# Fitting a minibinder to CTP molybdopterin cytidylyltransferase

How does a small protein settle onto a surface where positive charges, negative charges and nonpolar groups are mixed together? This site on bacterial CTP molybdopterin cytidylyltransferase presents lysines and an arginine, loops bearing aspartates, and strands that expose histidine, cysteine and phenylalanine. A binder has to make up for the water it displaces from each polar group while also matching the shape of the surface.

Target sequence: MPSHPTSADTALSYLSVREPLCPQETDCIMTAAGLSSRMGEWKMMLPWGSGGATLLDTSLSNALRFCHRVLLVTGFRGAELAARYQSVKRIQILHNPDYETGLLSSQHLAAQAVTSEYCFLTHGDVPFLTPAIWQTLWAQRGDAALLPCYKQVPGHPVLLSRACLLAALSQPAGNTMKKRLLAGPHTFLNMQSDEVITDIDTPEAYQQHYRG

Starting minibinder, 76 residues: MNEDFTPEEIDLIRRGARKQYGDDEEAEEMPDEDVPTPEELDEARDLLIAFFEKRGLDPAQMALFDYEEIEELLAQ

Co-folded model of the target and the binder:
């Protein structure tokens, strides 16, 4: 067999080669630590698109198109995600051994690594976030946490200053990130379509949104 | 309030709200048969808007609510 780079290396080269669209350094916290209990199988590596691409590849591609760095928080089967992404420029893997305690523990871990003035929060199972969505949120950035909404349902990605992120994480235990952000300065940004609230969390959602 | 919405519509509002406004634990604890389809979620959102309007509440404020608060409104 000829000596060539592996298919995985070639397939993932596009994730980091294009210059990010954001005009300044930006971190994106992306959580991919959960068990996928409702899917019946582990959703992060579900096929999505063509050429061996996965659901998480697509979510990462979306974030890396805009943001300078993705802080990818892993937990369940995290070694497999690390093996896939550890060589991709601009992805930093953060393993959360306490992932079973909930989403907030993963966000808290990643927040310690944020160095940018502003950062985005999103999940690995929200694969529809087009460049226009990130650009629209960025244009409206300020001192308040900015939450996109569709039909009054808040979604992702959330944009906030590092100061806002750290203030939210310093609140007493028991509240979700949304509730913590809403306790401080916040703004909702209405979107024209439902990409920001559409996640892949059940076999029915996967089948409805993926027709290959 | 109840006279304006059928029991089926109230149930769909409740299930949609749990999925869309609940925390991870509240949504994860839903029985599989209660999880709304994407079409049902779209309907549930429109019904919740109508519900707020009938209560004299501004639908633009729905995003401020969590699932528990919506449940309290539905119980009134």

At the outset, binder helices 1 and 2 reach target residues including Leu103, Val153 and Asp199, the following loop runs past target Arg38, and helix 4 lies against target His186 and Phe188. Every verdict on binding here, like every structure, comes from computation rather than measurement. Each variant is made from, and compared with, the working design, meaning the best one so far. All mutations are in the binder.

## Asp24→His

What happens when an aspartate in helix 2 becomes histidine? Predicted affinity increases. Asp24 rests against target Leu103, whereas His24 lies against target His123 and Asp199 and hydrogen-bonds to target Asp125. Binder Glu25 takes over the Leu103 contact, adding a hydrogen bond to its backbone, and binder Tyr21 settles against target Gln152. A ring that can donate a hydrogen bond probably suits this acidic patch better than a carboxylate does. His24 enters the working design.

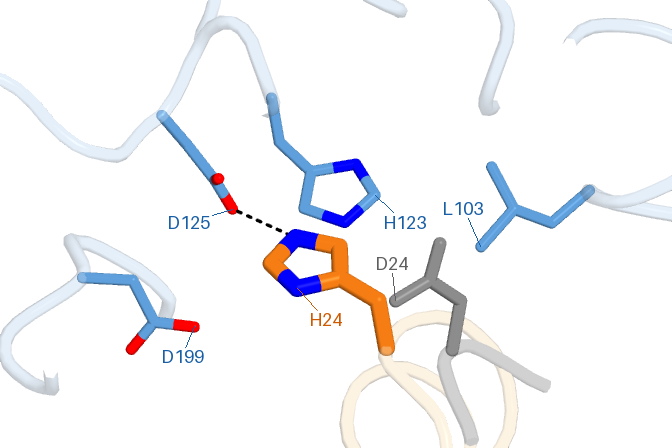
Asp24→His with target Leu103, His123, Asp125 and Asp199, the old binder laid onto the new pose; the old side chain is gray, the new one orange and target residues blue. Throughout, dashed lines are the polar contacts of just the one model drawn; the text goes by what most predictions agree on, which may be fewer bonds.

## Lys19→Met

How does methionine fare in place of lysine in helix 1? It underperforms in silico. Lys19 forms salt bridges with target Asp199 and Asp201, while Met19 only grazes target Arg38 and Asp201. Binder His24 also loses its contact with Asp199. Methionine has a similar reach but no charge, so the missing ion pairs are the likely cost. Lys19 stays.

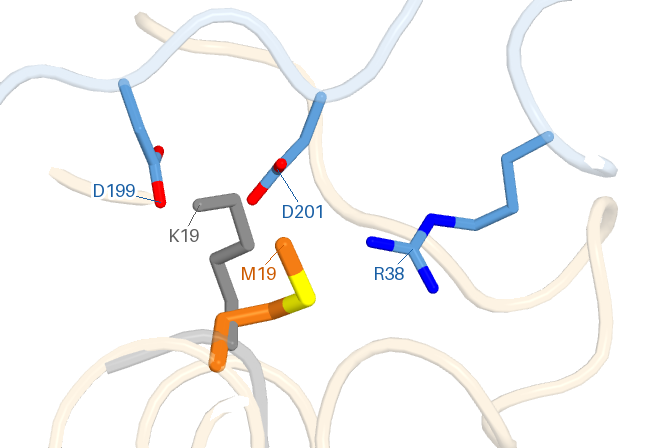
Lys19→Met beside target Arg38, Asp199 and Asp201.

## Asp23→Asn

What follows from turning the loop aspartate at position 23 into its amide? Computed binding goes down. Both side chains sit against target Thr176, so that contact does not explain the result. Next door, however, binder His24 no longer meets target Asp199, which suggests that Asp23 helps to position its neighbor.

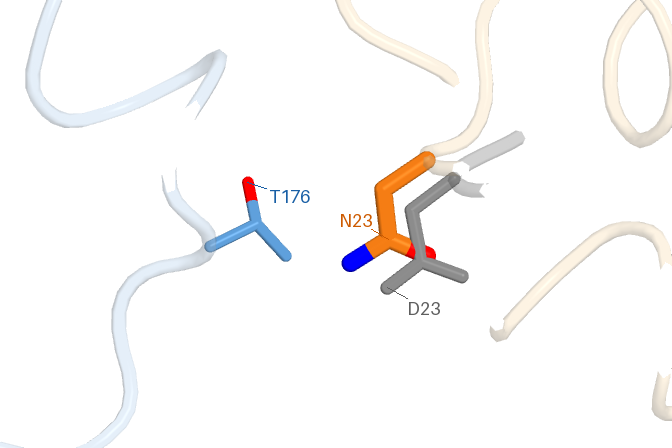
Asp23→Asn next to target Thr176.

## Glu25→Val + Asp66→Leu

What if two acids, in helix 2 and in the loop after helix 4, both become nonpolar? The pair is predicted to be damaging. Glu25 lies against target Gly102 and Leu103 and hydrogen-bonds to the Leu103 backbone, but valine merely brushes Leu103. Leu66 makes fuller contact than the aspartate, leaning on target Lys178 and Lys179, though it cannot complement their charge. Binder Met30 also loses its backbone hydrogen bond to target Arg38. Either mutation could be responsible.

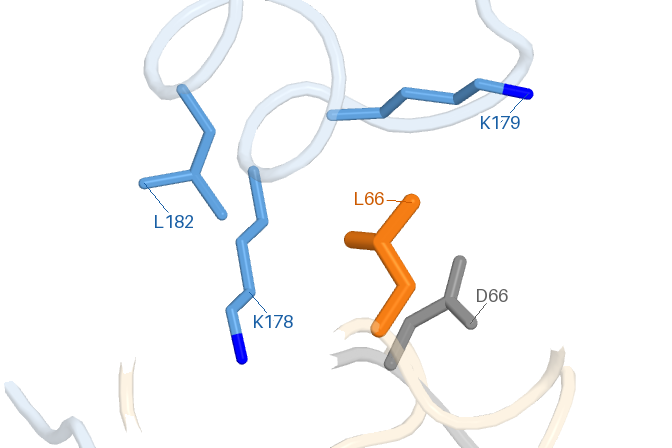
Asp66→Leu with target Lys178, Lys179 and Leu182.

## Ala63→Asp

How does the design respond to a carboxylate at position 63 in helix 4? Predicted affinity decreases sharply. Ala63 nestles against target Gln152 and Phe188, and its backbone hydrogen-bonds to that of Gln152. The variant cannot be placed reliably on the target, so its contacts are unknown. One plausible cause is the cost of stripping water from a charge beside the phenylalanine ring.

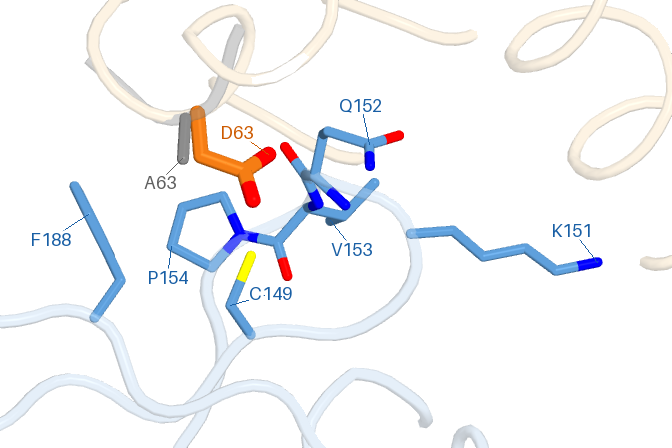
Ala63→Asp laid onto the earlier design's pose, with target residues including Cys149, Gln152, Pro154 and Phe188.

## Asp23→Ser + Arg45→Lys

What comes of combining serine in the loop after helix 1 with lysine in helix 3? This variant underperforms in silico. Ser23 hardly reaches target Thr176, and binder His24 loses its contacts with target His123, Asp125 and Asp199. Arg45 sits close to the like-charged target Lys151; lysine remains there and also touches target Val153. The disturbance of His24 echoes Asp23→Asn and points toward position 23, although the two mutations are not separated.

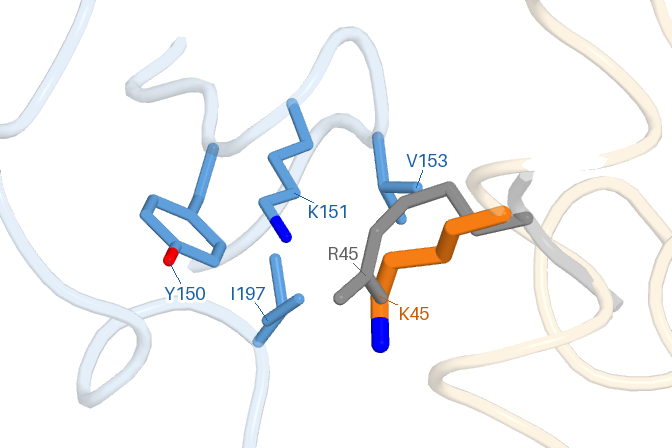
Arg45→Lys among target Tyr150, Lys151, Val153 and Ile197.

## Asp66→Trp

What does a large aromatic side chain do at loop position 66? Computed binding goes down steeply. Asp66 only skims target Lys179, while tryptophan lies against both target Lys178 and Lys179. The added contact does not account for so large a drop. An acid near these lysines may offer an attraction that needs no close packing, and the indole would forfeit it.

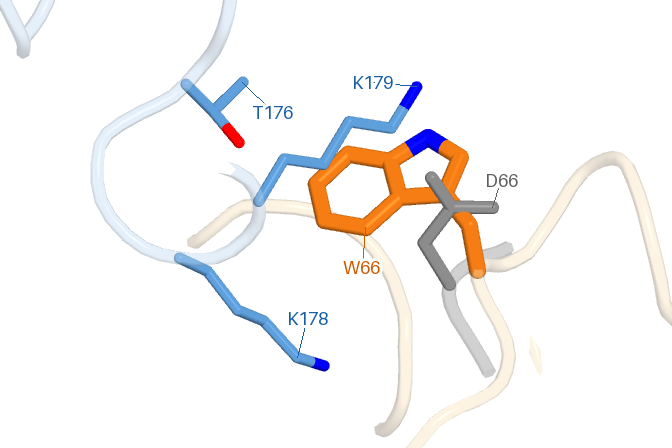
Asp66→Trp near target Thr176, Lys178 and Lys179.

## Tyr21→His + His24→Asn

How do smaller side chains at positions 21 and 24, in helices 1 and 2, compare? Together they are predicted to be highly damaging. Tyr21 covers target Gln152, Val153 and Pro154 and hydrogen-bonds to the Gln152 backbone, but His21 keeps only Val153. Asn24 leaves the acidic patch for target Leu103, and binder Glu25 loses its hold on target Gly102 and Leu103. Binder Arg45 does gain contact with target Tyr150. Disrupting both hydrogen-bonding sites at once may explain the size of the loss.

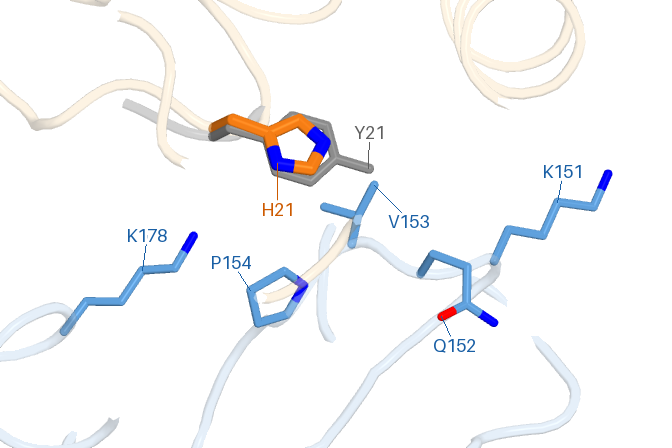
Tyr21→His with target Lys151, Gln152, Val153, Pro154 and Lys178.

## Ala63→Gly

What is the effect of removing this methyl group from helix 4? Predicted affinity decreases. Alanine's packing against target Gln152 and Phe188 and its backbone hydrogen bond give way to glancing contacts with those residues and with target Pro154, Lys178 and Leu182. Glycine probably leaves the space underfilled, and its flexibility may also loosen the helix.

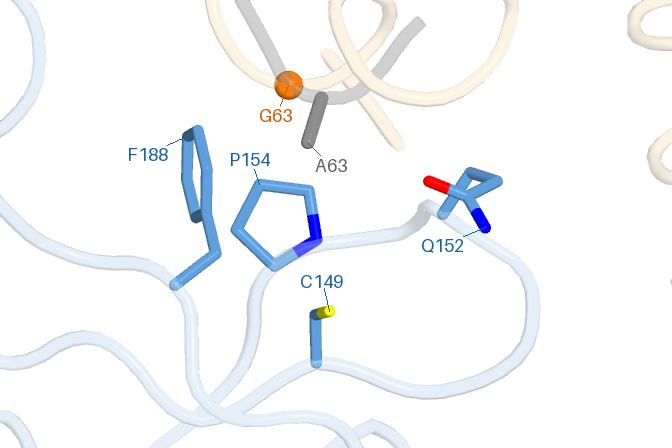
Ala63→Gly facing target Cys149, Gln152, Pro154 and Phe188.

## Gln20→Asn + Ala63→Pro

What results from a shorter amide in helix 1 together with proline in helix 4? The variant outperforms the working design in silico. Asn20 touches target Val153, as glutamine does. Pro63 keeps the contacts with target Gln152 and Phe188, adds target Cys149, and exchanges the backbone hydrogen bond to Gln152 for one to target Lys178. Its compact nonpolar ring may fill the space more fully, but neither mutation is tested alone. Both are carried forward.

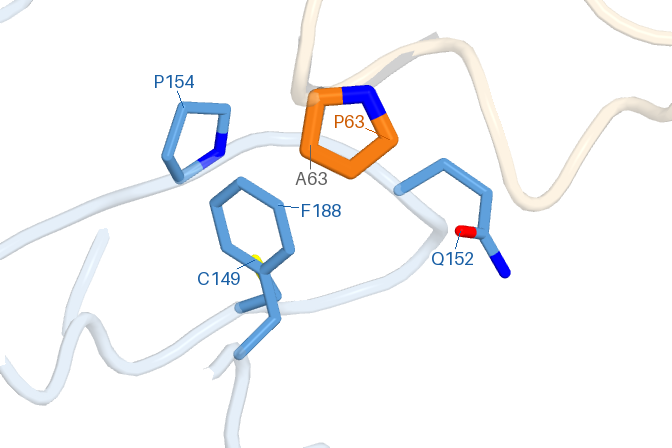
Ala63→Pro with target Cys149, Gln152, Pro154 and Phe188.

## Asn20→Val + Val35→Gln

What if position 20 in helix 1 turns nonpolar while loop position 35 turns polar? Predicted affinity decreases greatly. In the working design, Asn20 meets target Val153, and Val35 rests on target Arg38 and Thr202. No dependable arrangement of the complex emerges for the variant. A branched valine might strain helix 1, or glutamine might fit the loop's contact poorly, but the cause is unresolved.

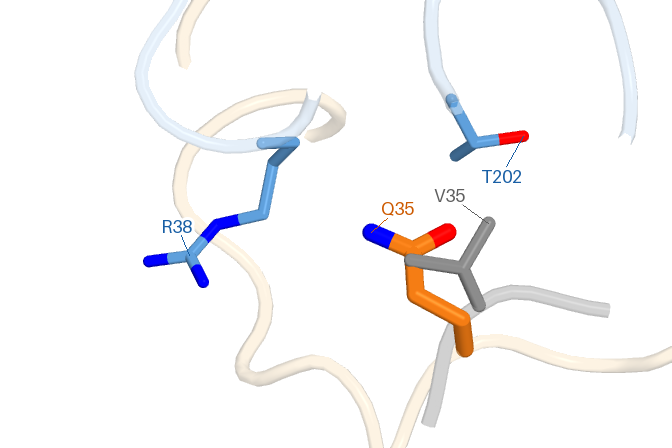
Val35→Gln shown with target Arg38 and Thr202.

## Leu64→Glu

How does glutamate compare with leucine at position 64 in helix 4? Computed binding goes up. Glu64 preserves leucine's packing against target His186 and Phe188 and adds a hydrogen bond to His186. Its methylene groups apparently supply enough nonpolar surface while the carboxylate finds a polar partner. Elsewhere, binder Glu68 gains a salt bridge with target Lys179, and backbone hydrogen bonding to target Lys178 shifts from binder Pro63 and Phe65 to Tyr21. Glu64 joins the working design.

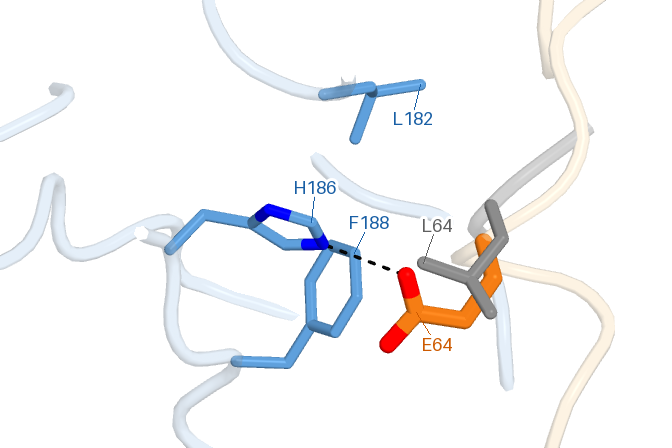
Leu64→Glu beside target Leu182, His186 and Phe188.

## His24→Asn + Phe65→His

What happens with asparagine in helix 2 and histidine just after helix 4? The combination underperforms in silico. Asn24 again trades target His123, Asp125 and Asp199 for Leu103. Phe65 has only faint contact with target Leu182, and His65 has no lasting partner. Binder Tyr21 and Glu25 lose their hydrogen bonds to target Lys178 and Leu103, respectively, although binder Asp42 gains a salt bridge with target Lys151. Losing His24 seems the likelier cause, but this pair cannot establish that.

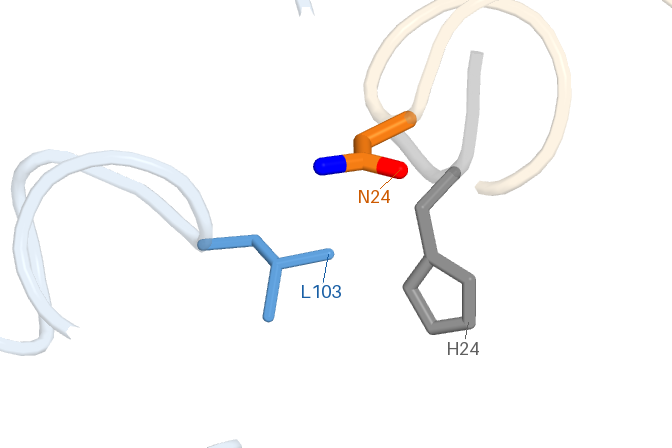
His24→Asn near target Leu103, with the old binder laid onto the new pose.

## Glu68→Trp

What does tryptophan do in place of glutamate in helix 5? It is predicted to be tolerated, leaving computed binding about the same. The salt bridge to target Lys179 disappears, and Trp68 makes no consistent contact with the target. That ion pair seems to contribute little, perhaps because water competes for both charges. The working design keeps Glu68.

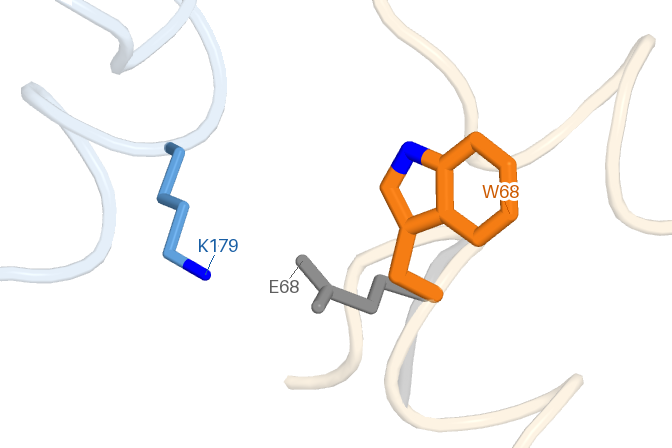
Glu68→Trp with target Lys179.

## Asp66→Arg

What follows a charge reversal at loop position 66? Predicted affinity decreases. Aspartate and arginine both lie against target Lys179, so the likely difference is that attraction becomes repulsion. This reading also fits the leucine and tryptophan variants, each of which removes the negative charge.

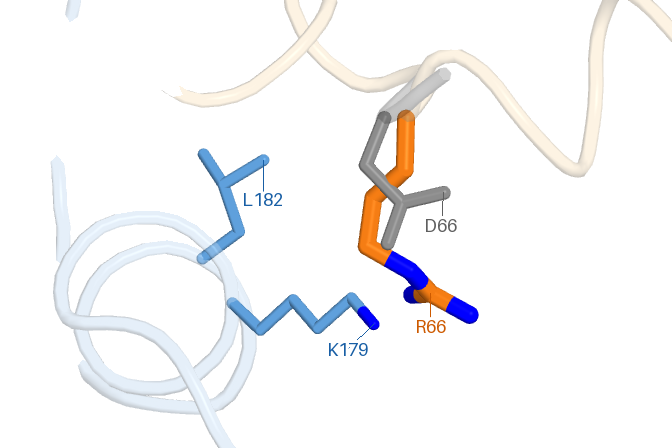
Asp66→Arg alongside target Lys179 and Leu182.

## Pro59→His + Pro63→Trp

How does helix 4 fare when two prolines become aromatic residues? Computed binding goes down. Pro59 lightly touches target Gln152, and His59 finds no regular partner. Trp63 retains target Cys149, Gln152 and Phe188 and adds target Pro154 and Asn190. Yet binder Pro38 and Arg45 lose contact with target Gln208 and Lys151, respectively. The bulky indole may lever helix 3 away, though His59 could also contribute.

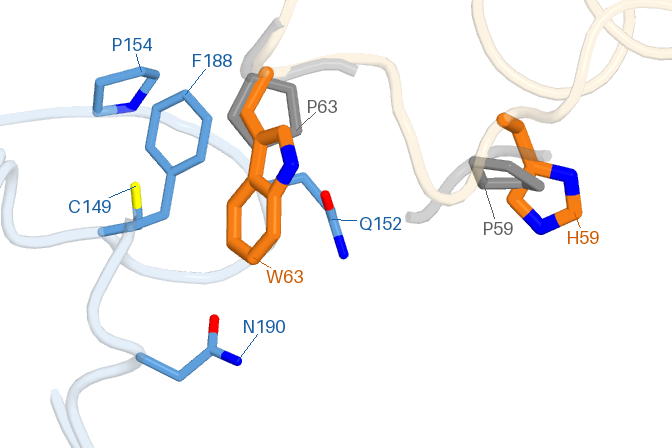
Pro59→His + Pro63→Trp with target Cys149, Gln152, Pro154, Phe188 and Asn190.

## Glu25→Ser

What if the glutamate at position 25 in helix 2 is cut back to serine? Predicted affinity is essentially unchanged. Ser25 still sits against target Leu103 but lacks the hydrogen bond to its backbone and the contact with target Gly102. Those two interactions therefore appear dispensable. With no clear gain, Glu25 remains.

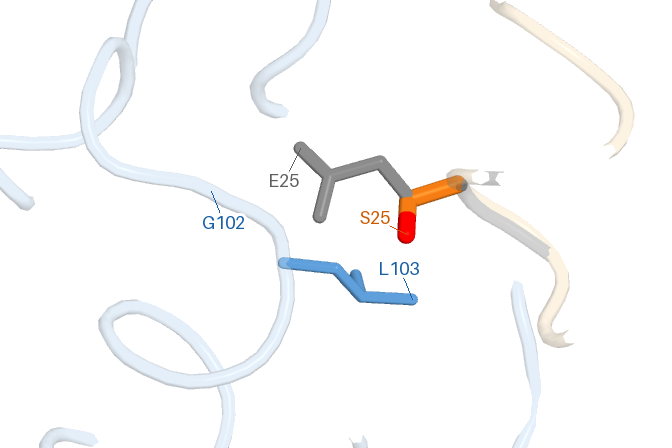
Glu25→Ser next to target Gly102 and Leu103.

## His24→Asp

What does restoring the original aspartate in helix 2 do, now that other positions have changed? The reversal is predicted to be damaging. Asp24 returns to target Leu103, giving up target His123, Asp125 and Asp199, and binder Tyr21 loses its packing with target Gln152 and its hydrogen bond to target Lys178. Salt bridges from binder Asp32 to target Arg38 and from binder Asp46 to target Lys151 evidently do not compensate. This single mutation supports the inference that histidine suits the acidic patch.

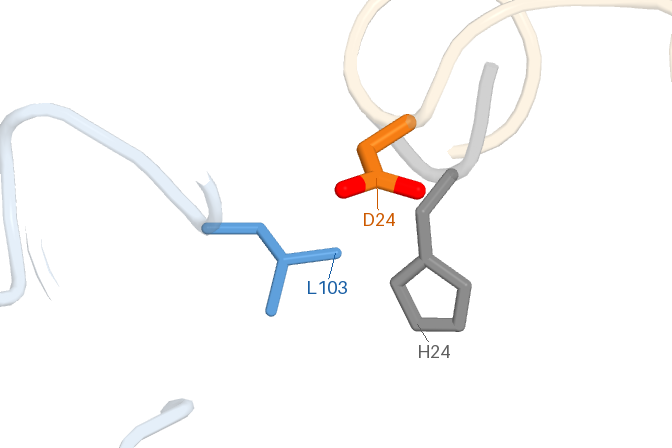
His24→Asp beside target Leu103, with the old binder laid onto the new pose.

## Gln20→Asn + Asp24→His + Ala63→Pro + Leu64→Glu

The best design overall carries these four mutations. It far outperforms the starting design in silico, and its interface is predicted with confidence.

Final sequence: MNEDFTPEEIDLIRRGARKNYGDHEEAEEMPDEDVPTPEELDEARDLLIAFFEKRGLDPAQMPEFDYEEIEELLAQ

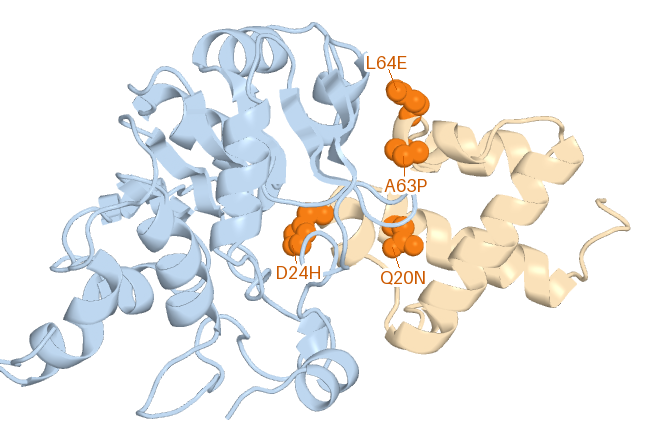
The whole final complex, with the target pale blue, the binder pale orange and side chains that differ from the start as orange spheres.

## What this target wants from a binder

At the target's acidic patch, the predictions favor histidine at binder position 24, hydrogen-bonded to target Asp125, and lysine at 19, paired with target Asp199 and Asp201. They also favor keeping binder Asp23, possibly to position the histidine. Binder Tyr21 spans the target loop from Gln152 to Pro154 and binder Val35 rests on target Arg38; both seem worth keeping, though the evidence comes only from paired mutations.

Around target Phe188, the predictions prefer a compact nonpolar residue at binder position 63, with proline doing best in the company of Asn20. Beside it, glutamate at 64 both packs and hydrogen-bonds with target His186. Aspartate is favored at binder position 66, near target Lys179, while positions 25 and 68 allow some latitude.

The computed results argue against removing the charge at binder positions 19, 23 or 66, returning an acid to 24, or putting aspartate, glycine or probably a bulky ring at 63. They favor matching local charge, hydrogen bonding and size over simply touching more of the target.